Nanobody substitutions against an archaeal DUF86 protein

The target is a DUF86 domain-containing protein from Archaea.

Target sequence: MKDRVYLLHILESIDLVEEYMRGKSKEDLEENQELQDAIIRRITVIGEAVKNISEELKKANTTIPWTNIAGTRDILVHKYFGVDLNMLWIVINEKLPDLKRKIRSIVQGL

Starting nanobody, numbered sequentially along the chain: EVQLVESGGGLVQPGGSLRLSCAASGGTSFFNIYGWFRQAPGKEREFVAAIDADSGSTAYADSVKGRFTISADNSKNTAYLQMNSLKPEDTAVYYCAKLNDALLLDWGQGTLVTVSS

Co-folded model of the target and the binder:
Amino acid sequence: MKDRVYLLHILESIDLVEEYMRGKSKEDLEENQELQDAIIRRITVIGEAVKNISEELKKANTTIPWTNIAGTRDILVHKYFGVDLNMLWIVINEKLPDLKRKIRSIVQGL
Amino acid sequence: EVQLVESGGGLVQPGGSLRLSCAASGGTSFFNIYGWFRQAPGKEREFVAAIDADSGSTAYADSVKGRFTISADNSKNTAYLQMNSLKPEDTAVYYCAKLNDALLLDWGQGTLVTVSS
Repeated sequence: MKDRVYLLHILESIDLVEEYMRGKSKEDLEENQELQDAIIRRITVIGEAVKNISEELKKANTTIPWTNIAGTRDILVHKYFGVDLNMLWIVINEKLPDLKRKIRSIVQGL
Repeated sequence: EVQLVESGGGLVQPGGSLRLSCAASGGTSFFNIYGWFRQAPGKEREFVAAIDADSGSTAYADSVKGRFTISADNSKNTAYLQMNSLKPEDTAVYYCAKLNDALLLDWGQGTLVTVSS
């Protein structure tokens, strides 16, 4: 079963976001377009990995909104209507850590 | 696509209060984050407040801290902005937004708030 590989890709992407943000403030994020783009790219990789996870595993783990996460692979960053940094800050500090915890639990049970 | 409908705007005196509502339809998102933005005449649209509807975590622009409160009710798919101690400089069109799965904002049409004596 290939599900473990894709789950580890999700964890790796979250770990990279944490590494990119180490020692960074919200102001640092605001001032650094390259950092913003790198984080957004990690989120799209998470979405791509989710598309490859089996329906069996998804059905067994319904607290994770798999379909919505898979939609992140289609992220388009537009300068005029780009990602709001207040919202991205919440994603980085709230949503990704919660997902990491849930994915780790799944991997440990495999 | 999420549809957002704002309500609650109007004319209010300085020092008064208004409560804006933003009803979302068209499903859920992984992020489930609502925001309020505003645009005064001749100015760029600016951030006012955001809430993670799942955790309750909030963020506010400095200009509104202590006066505005954002909240959300997931059972109604609705976010609220309670605006107290309103000032003439709060006059603007207020827009609700919701972060979609592509990390872009879906926008409402806006509701006008006028603070004038």

All structures and binding changes here are computed predictions, not laboratory measurements.

Design 1 makes F30L and L99F in the binder. F30, in CDR1, lies against the target's P65, N68 and I69, and the binder's L99, in CDR3, touches target M87. The design comes out far behind the start in the prediction. No reliable binding mode emerges, and the loss cannot be assigned to either substitution.

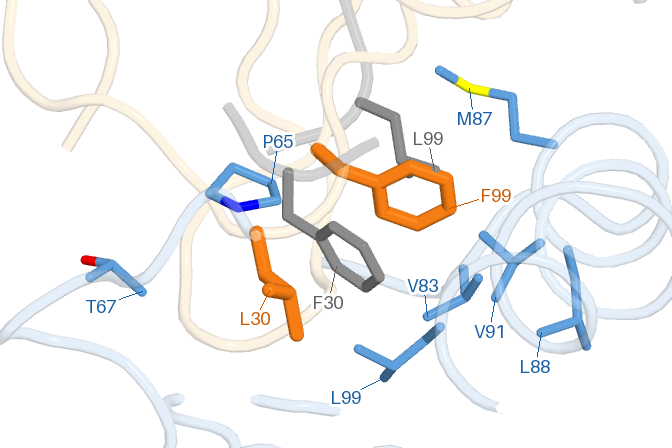
F30L and L99F near target P65, V83 and M87, with old side chains gray, new ones orange and target residues blue. Here and below, any dashes link polar atoms that lie close in one sampled model; some don't hold up in repeat predictions, and the text doesn't count them.

Design 2 makes F30N alone, replacing the ring that covers target P65, N68 and I69. The modelled interface deteriorates sharply, and the binder's placement becomes uncertain. A small polar amide is probably a poor cover for the nonpolar proline and isoleucine.

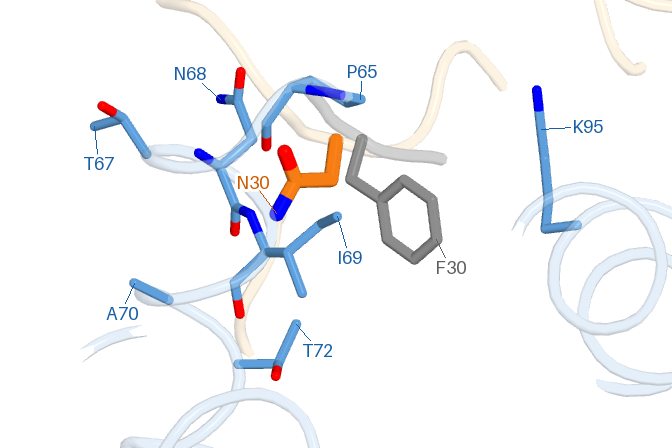
F30N laid onto the earlier pose, near target P65, N68 and I69.

Design 3 makes L103Y in CDR3, where the leucine sits among target I40, I75 and V83. It underperforms badly in silico, with no dependable pose. This aliphatic patch may have trouble accommodating a larger, rigid ring and its hydroxyl.

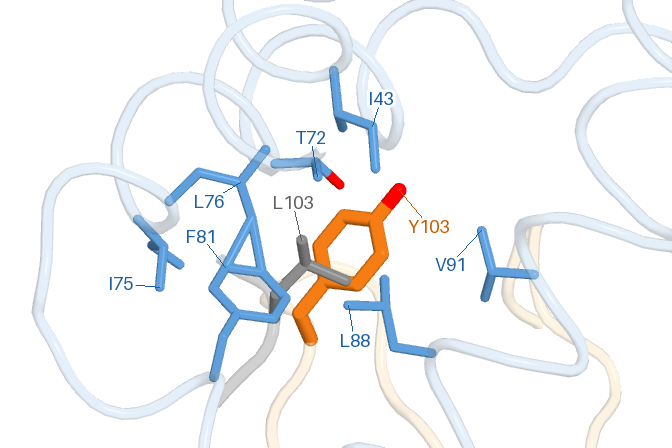
L103Y with target I43, T72, I75 and L76.

Design 4 pairs F30Y, at the contact with target P65, N68 and I69, with S57E, at a CDR2 serine resting against target E94. The pair is computed to be highly unfavorable. The model cannot settle on a complex. A glutamate could repel E94, or the tyrosine hydroxyl could be costly to bury, but the effects are not separated.

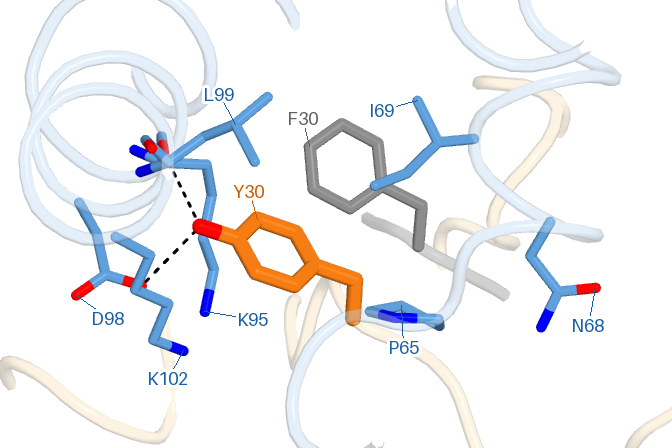
F30Y with target P65, N68, I69 and L99.

Design 5 combines F31M in CDR1 with L104F in CDR3. F31 contacts target T72, V91 and K95, with a backbone hydrogen bond to K95, while L104 touches target H78. The design falls far behind in the prediction. Its pose is unresolved, so contacts offer no explanation, though keeping both positions hydrophobic is evidently not enough.

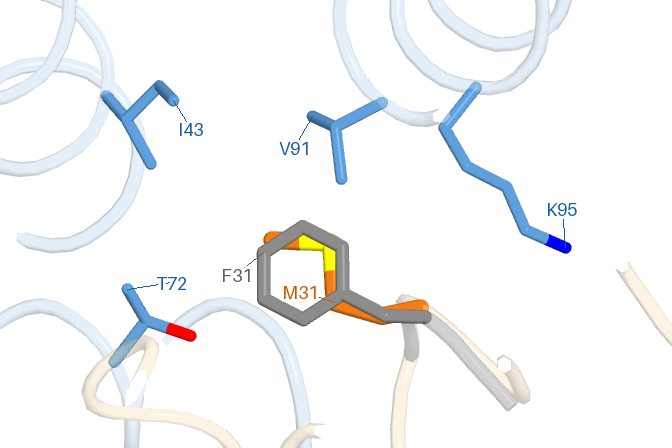
F31M with target I43, T72, V91 and K95.

Design 6 makes F31L and D54Y. F31 sits against target T72, V91 and K95, and D54, in CDR2, forms a salt bridge with that same lysine. The modelled interface deteriorates severely. No trustworthy pose remains. Removing both the ring and the charge around K95 is a plausible cause.

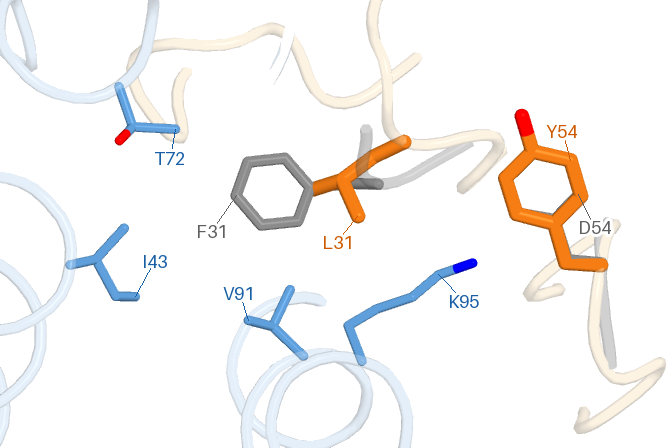
F31L and D54Y laid onto the earlier pose, with target T72, V91 and K95.

Design 7 revisits F30N, beside target P65, N68 and I69, and adds D101L in CDR3. D101 hydrogen bonds to target N68 and touches G71. This design underperforms the start by a wide margin in silico and has no clear placement. F30N does that alone, so little is learned about D101L.

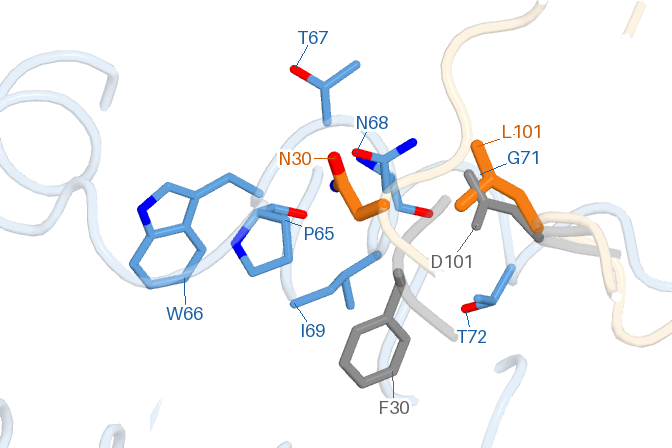
D101L and F30N laid onto the earlier pose, with target P65, N68, I69 and G71.

Design 8 makes A50I in CDR2 and A97M at the base of CDR3. A50 touches target M87, whereas A97 has no consistent target contact. The combination is computed to be strongly unfavorable, and the docking is uncertain. The added bulk might crowd M87 or disturb the nanobody's own loops.

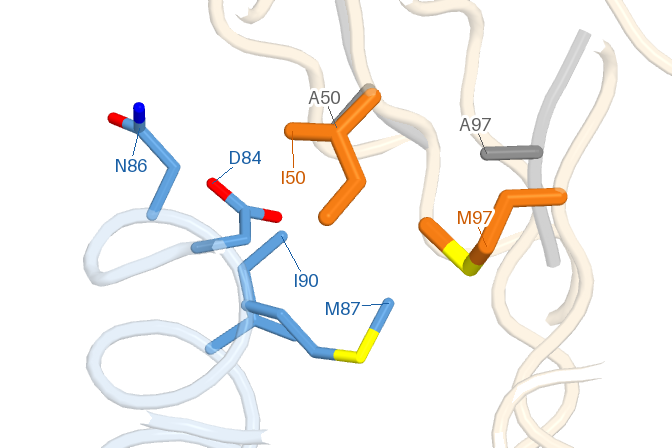
A50I and A97M with target D84, N86, M87 and I90.

Design 9 makes F30H, putting a different ring at the contact with target P65, N68 and I69. It comes out far behind in the prediction, without a credible pose. Together with F30N, this suggests that the site needs the hydrophobic surface of phenylalanine, which a smaller, polar ring does not supply.

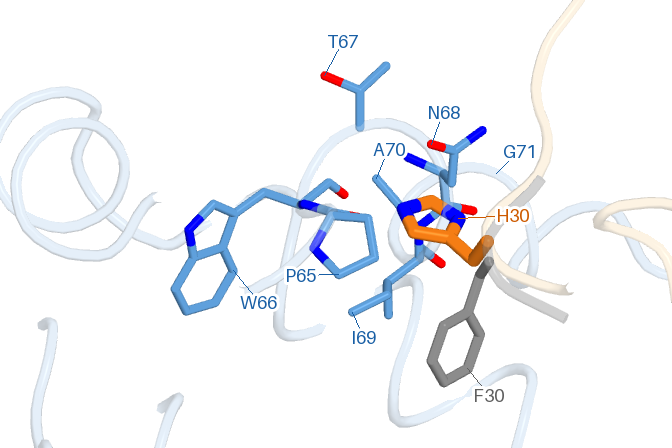
F30H laid onto the earlier pose, near target P65, N68 and I69.

Design 10 combines F31Q and D101P. F31 contacts target T72, V91 and K95, and D101 hydrogen bonds to target N68. The modelled interface deteriorates greatly, leaving the arrangement undefined. Glutamine gives up nonpolar surface, while proline removes the carboxylate and constrains the loop, and either could be responsible.

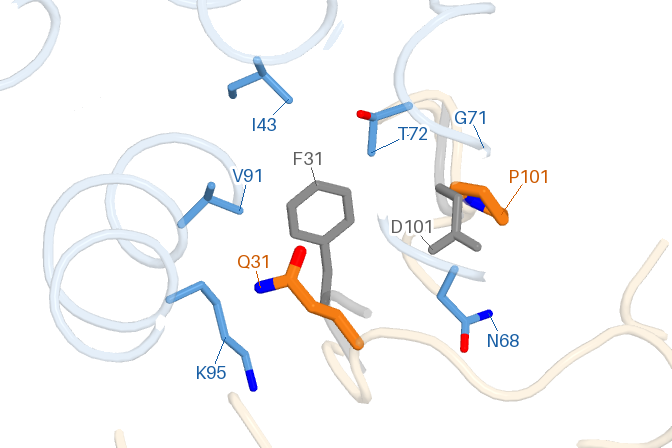
F31Q and D101P laid onto the earlier pose, with target N68, G71, T72 and V91.

Design 11 makes L105I in CDR3, where the leucine leans on target M87. It outperforms the start in silico and becomes the incumbent. I105 still touches M87, while the binder's A50 loses its contact with that methionine. The contacts do not explain the gain, though the branched side chain may fit or support the loop better.

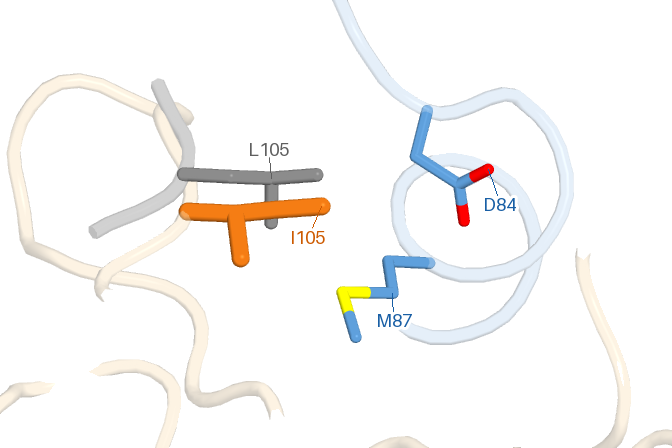
L105I with target D84 and M87.

Design 12 adds A102F and L104Q in CDR3. In the incumbent, A102 only grazes target I75, and L104 has no stable target contact. The modelled interface improves, and both substitutions are carried forward with L105I. F102 now rests against target D74, and Q104 against target F81. The ring may fill space that alanine leaves empty, and glutamine may suit a partly exposed position, but neither is tested alone.

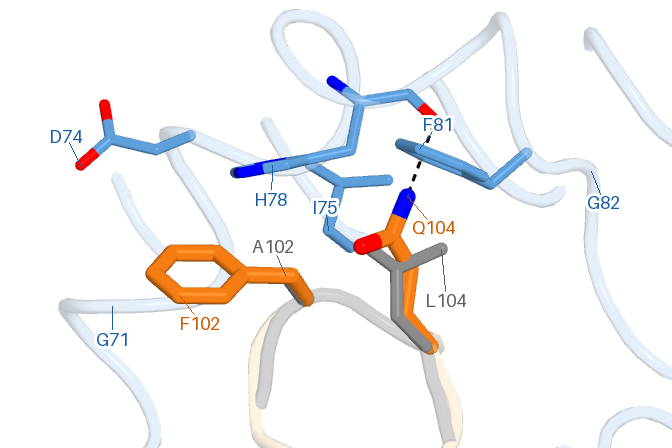
A102F and L104Q with target D74, I75, H78 and F81.

Design 13 makes F31I and D52R. F31 holds its contacts with target T72, V91 and K95. D52, in CDR2, touches target I90 and forms a salt bridge with K95, but also lies near the like-charged E94. The design comes out far behind the incumbent in the prediction. The binder adopts another pose, with I31 against target M87 and R52 hydrogen bonded to the backbone of target G82. Losing the ring and reversing the charge beside K95 probably undermine the original arrangement together.

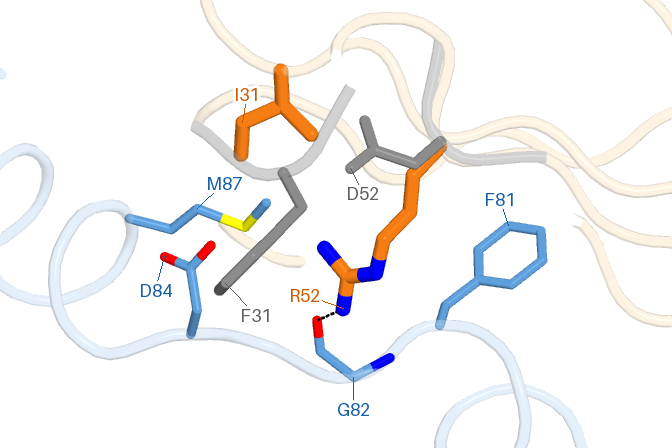
D52R and F31I with target F81, G82, D84 and M87, the old binder laid onto the new pose.

Design 14 makes D52S and S55R in CDR2. D52 sits between target K95 and E94, attracted by one and repelled by the other, and S55 hydrogen bonds to E94. The pair is computed to be favorable, making this design the incumbent. S52 hydrogen bonds to E94. R55 lies along target E94 and D98, with a backbone hydrogen bond to the former and a salt bridge to the latter, and the binder's S57 gains a backbone hydrogen bond to E94. Better matching of this acidic stretch likely outweighs the lost D52 salt bridge and the like charges now close together, binder R55 with target R101 and binder D54 with target E94. The credit belongs to the pair.

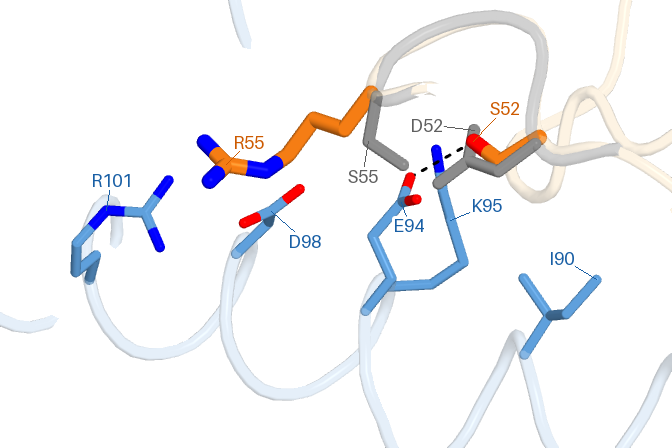
D52S and S55R with target E94, K95, D98 and R101.

Design 15 combines T28Y in CDR1 with L103W. T28 hydrogen bonds to target N68, including through the backbone, and L103 sits among target I40, I75 and V83. The design underperforms the incumbent heavily in silico. Y28 only brushes N68. W103 reaches target I43, T72, L76, V83, L88 and V91 and hydrogen bonds to T72, while binder A59 and I105 pick up target K26 and D84, respectively. However, F30 leaves target L99, F31 leaves T72, and R55 loses its backbone bond to E94. The large ring may displace the binder, consistent with L103Y, although the lost bonds to N68 could matter as much.

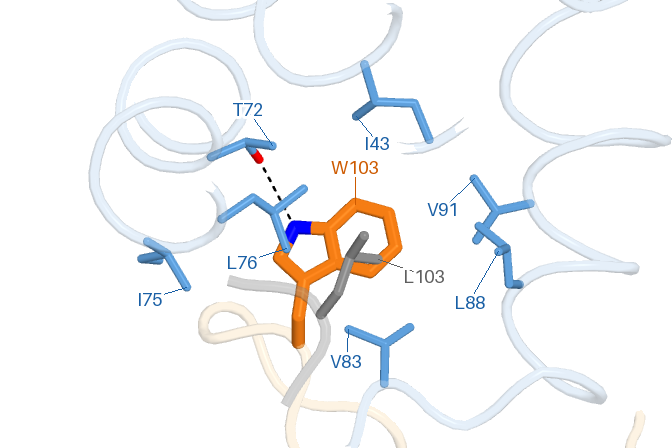
L103W with target I43, T72, L76, V83, L88 and V91.

Design 16 makes D101H alone, at the aspartate that hydrogen bonds to target N68. The modelled interface deteriorates markedly. H101 touches N68 and G71 but forms no hydrogen bond, and again the binder's F31 loses target T72 and R55 loses its backbone bond to E94. The compact carboxylate probably helps set the position of the whole binder.

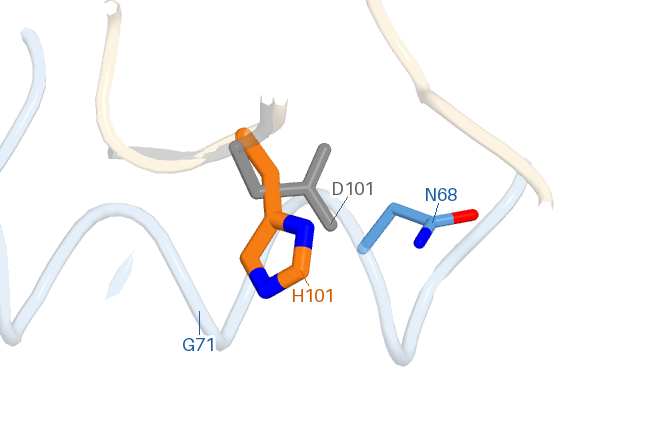
D101H with target N68 and G71.

Design 17 makes S52K and D101A, at residues that hydrogen bond to target E94 and N68, respectively. It finishes far behind the incumbent in the prediction, with no well-defined pose. Losing the N68 bond fits the D101H result, and a lysine near target K95 may add to the cost.

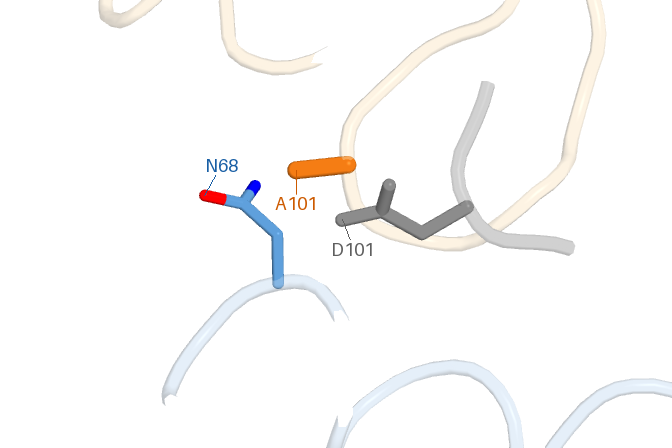
D101A laid onto the earlier pose, beside target N68.

The best overall is design 14, which carries D52S, S55R, A102F, L104Q and L105I. It far outperforms the start in silico, and its interface is confidently predicted.

Final sequence: EVQLVESGGGLVQPGGSLRLSCAASGGTSFFNIYGWFRQAPGKEREFVAAISADRGSTAYADSVKGRFTISADNSKNTAYLQMNSLKPEDTAVYYCAKLNDFLQIDWGQGTLVTVSS

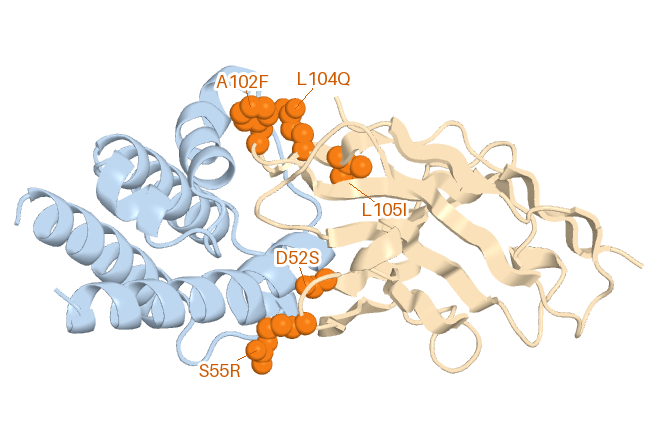
The whole final complex, with the target pale blue, the binder pale orange and side chains that differ from the start as orange spheres.

The predictions favor keeping phenylalanine at binder position 30, over target P65, N68, I69 and L99, and at 31, against T72, V91 and K95. The evidence is firmer for F30, since F31 is only ever changed alongside another residue. Target N68 is best served by hydrogen bonds from the binder's D101 and T28. In CDR2, the favored arrangement has serines at 52 and 57 bonding to target E94, aspartate at 54 pairing with K95, and arginine at 55 pairing with D98.

In CDR3, the predictions favor leucine at 103 against target I40, I75 and V83, and isoleucine at 105, which joins the binder's I33, A50 and L99 around target M87. They also favor phenylalanine at 102, against target D74, I75 and H78, together with glutamine at 104, which keeps no steady contact in the final model. Framework F37 and F47 meet target D84 and N86 but are untested. The changes to avoid are polar residues at 30, large aromatics at 103 and loss of the aspartate at 101. Long basic residues at 52 and added bulk at 50 and 97 also look unfavorable, though they appear only in combinations.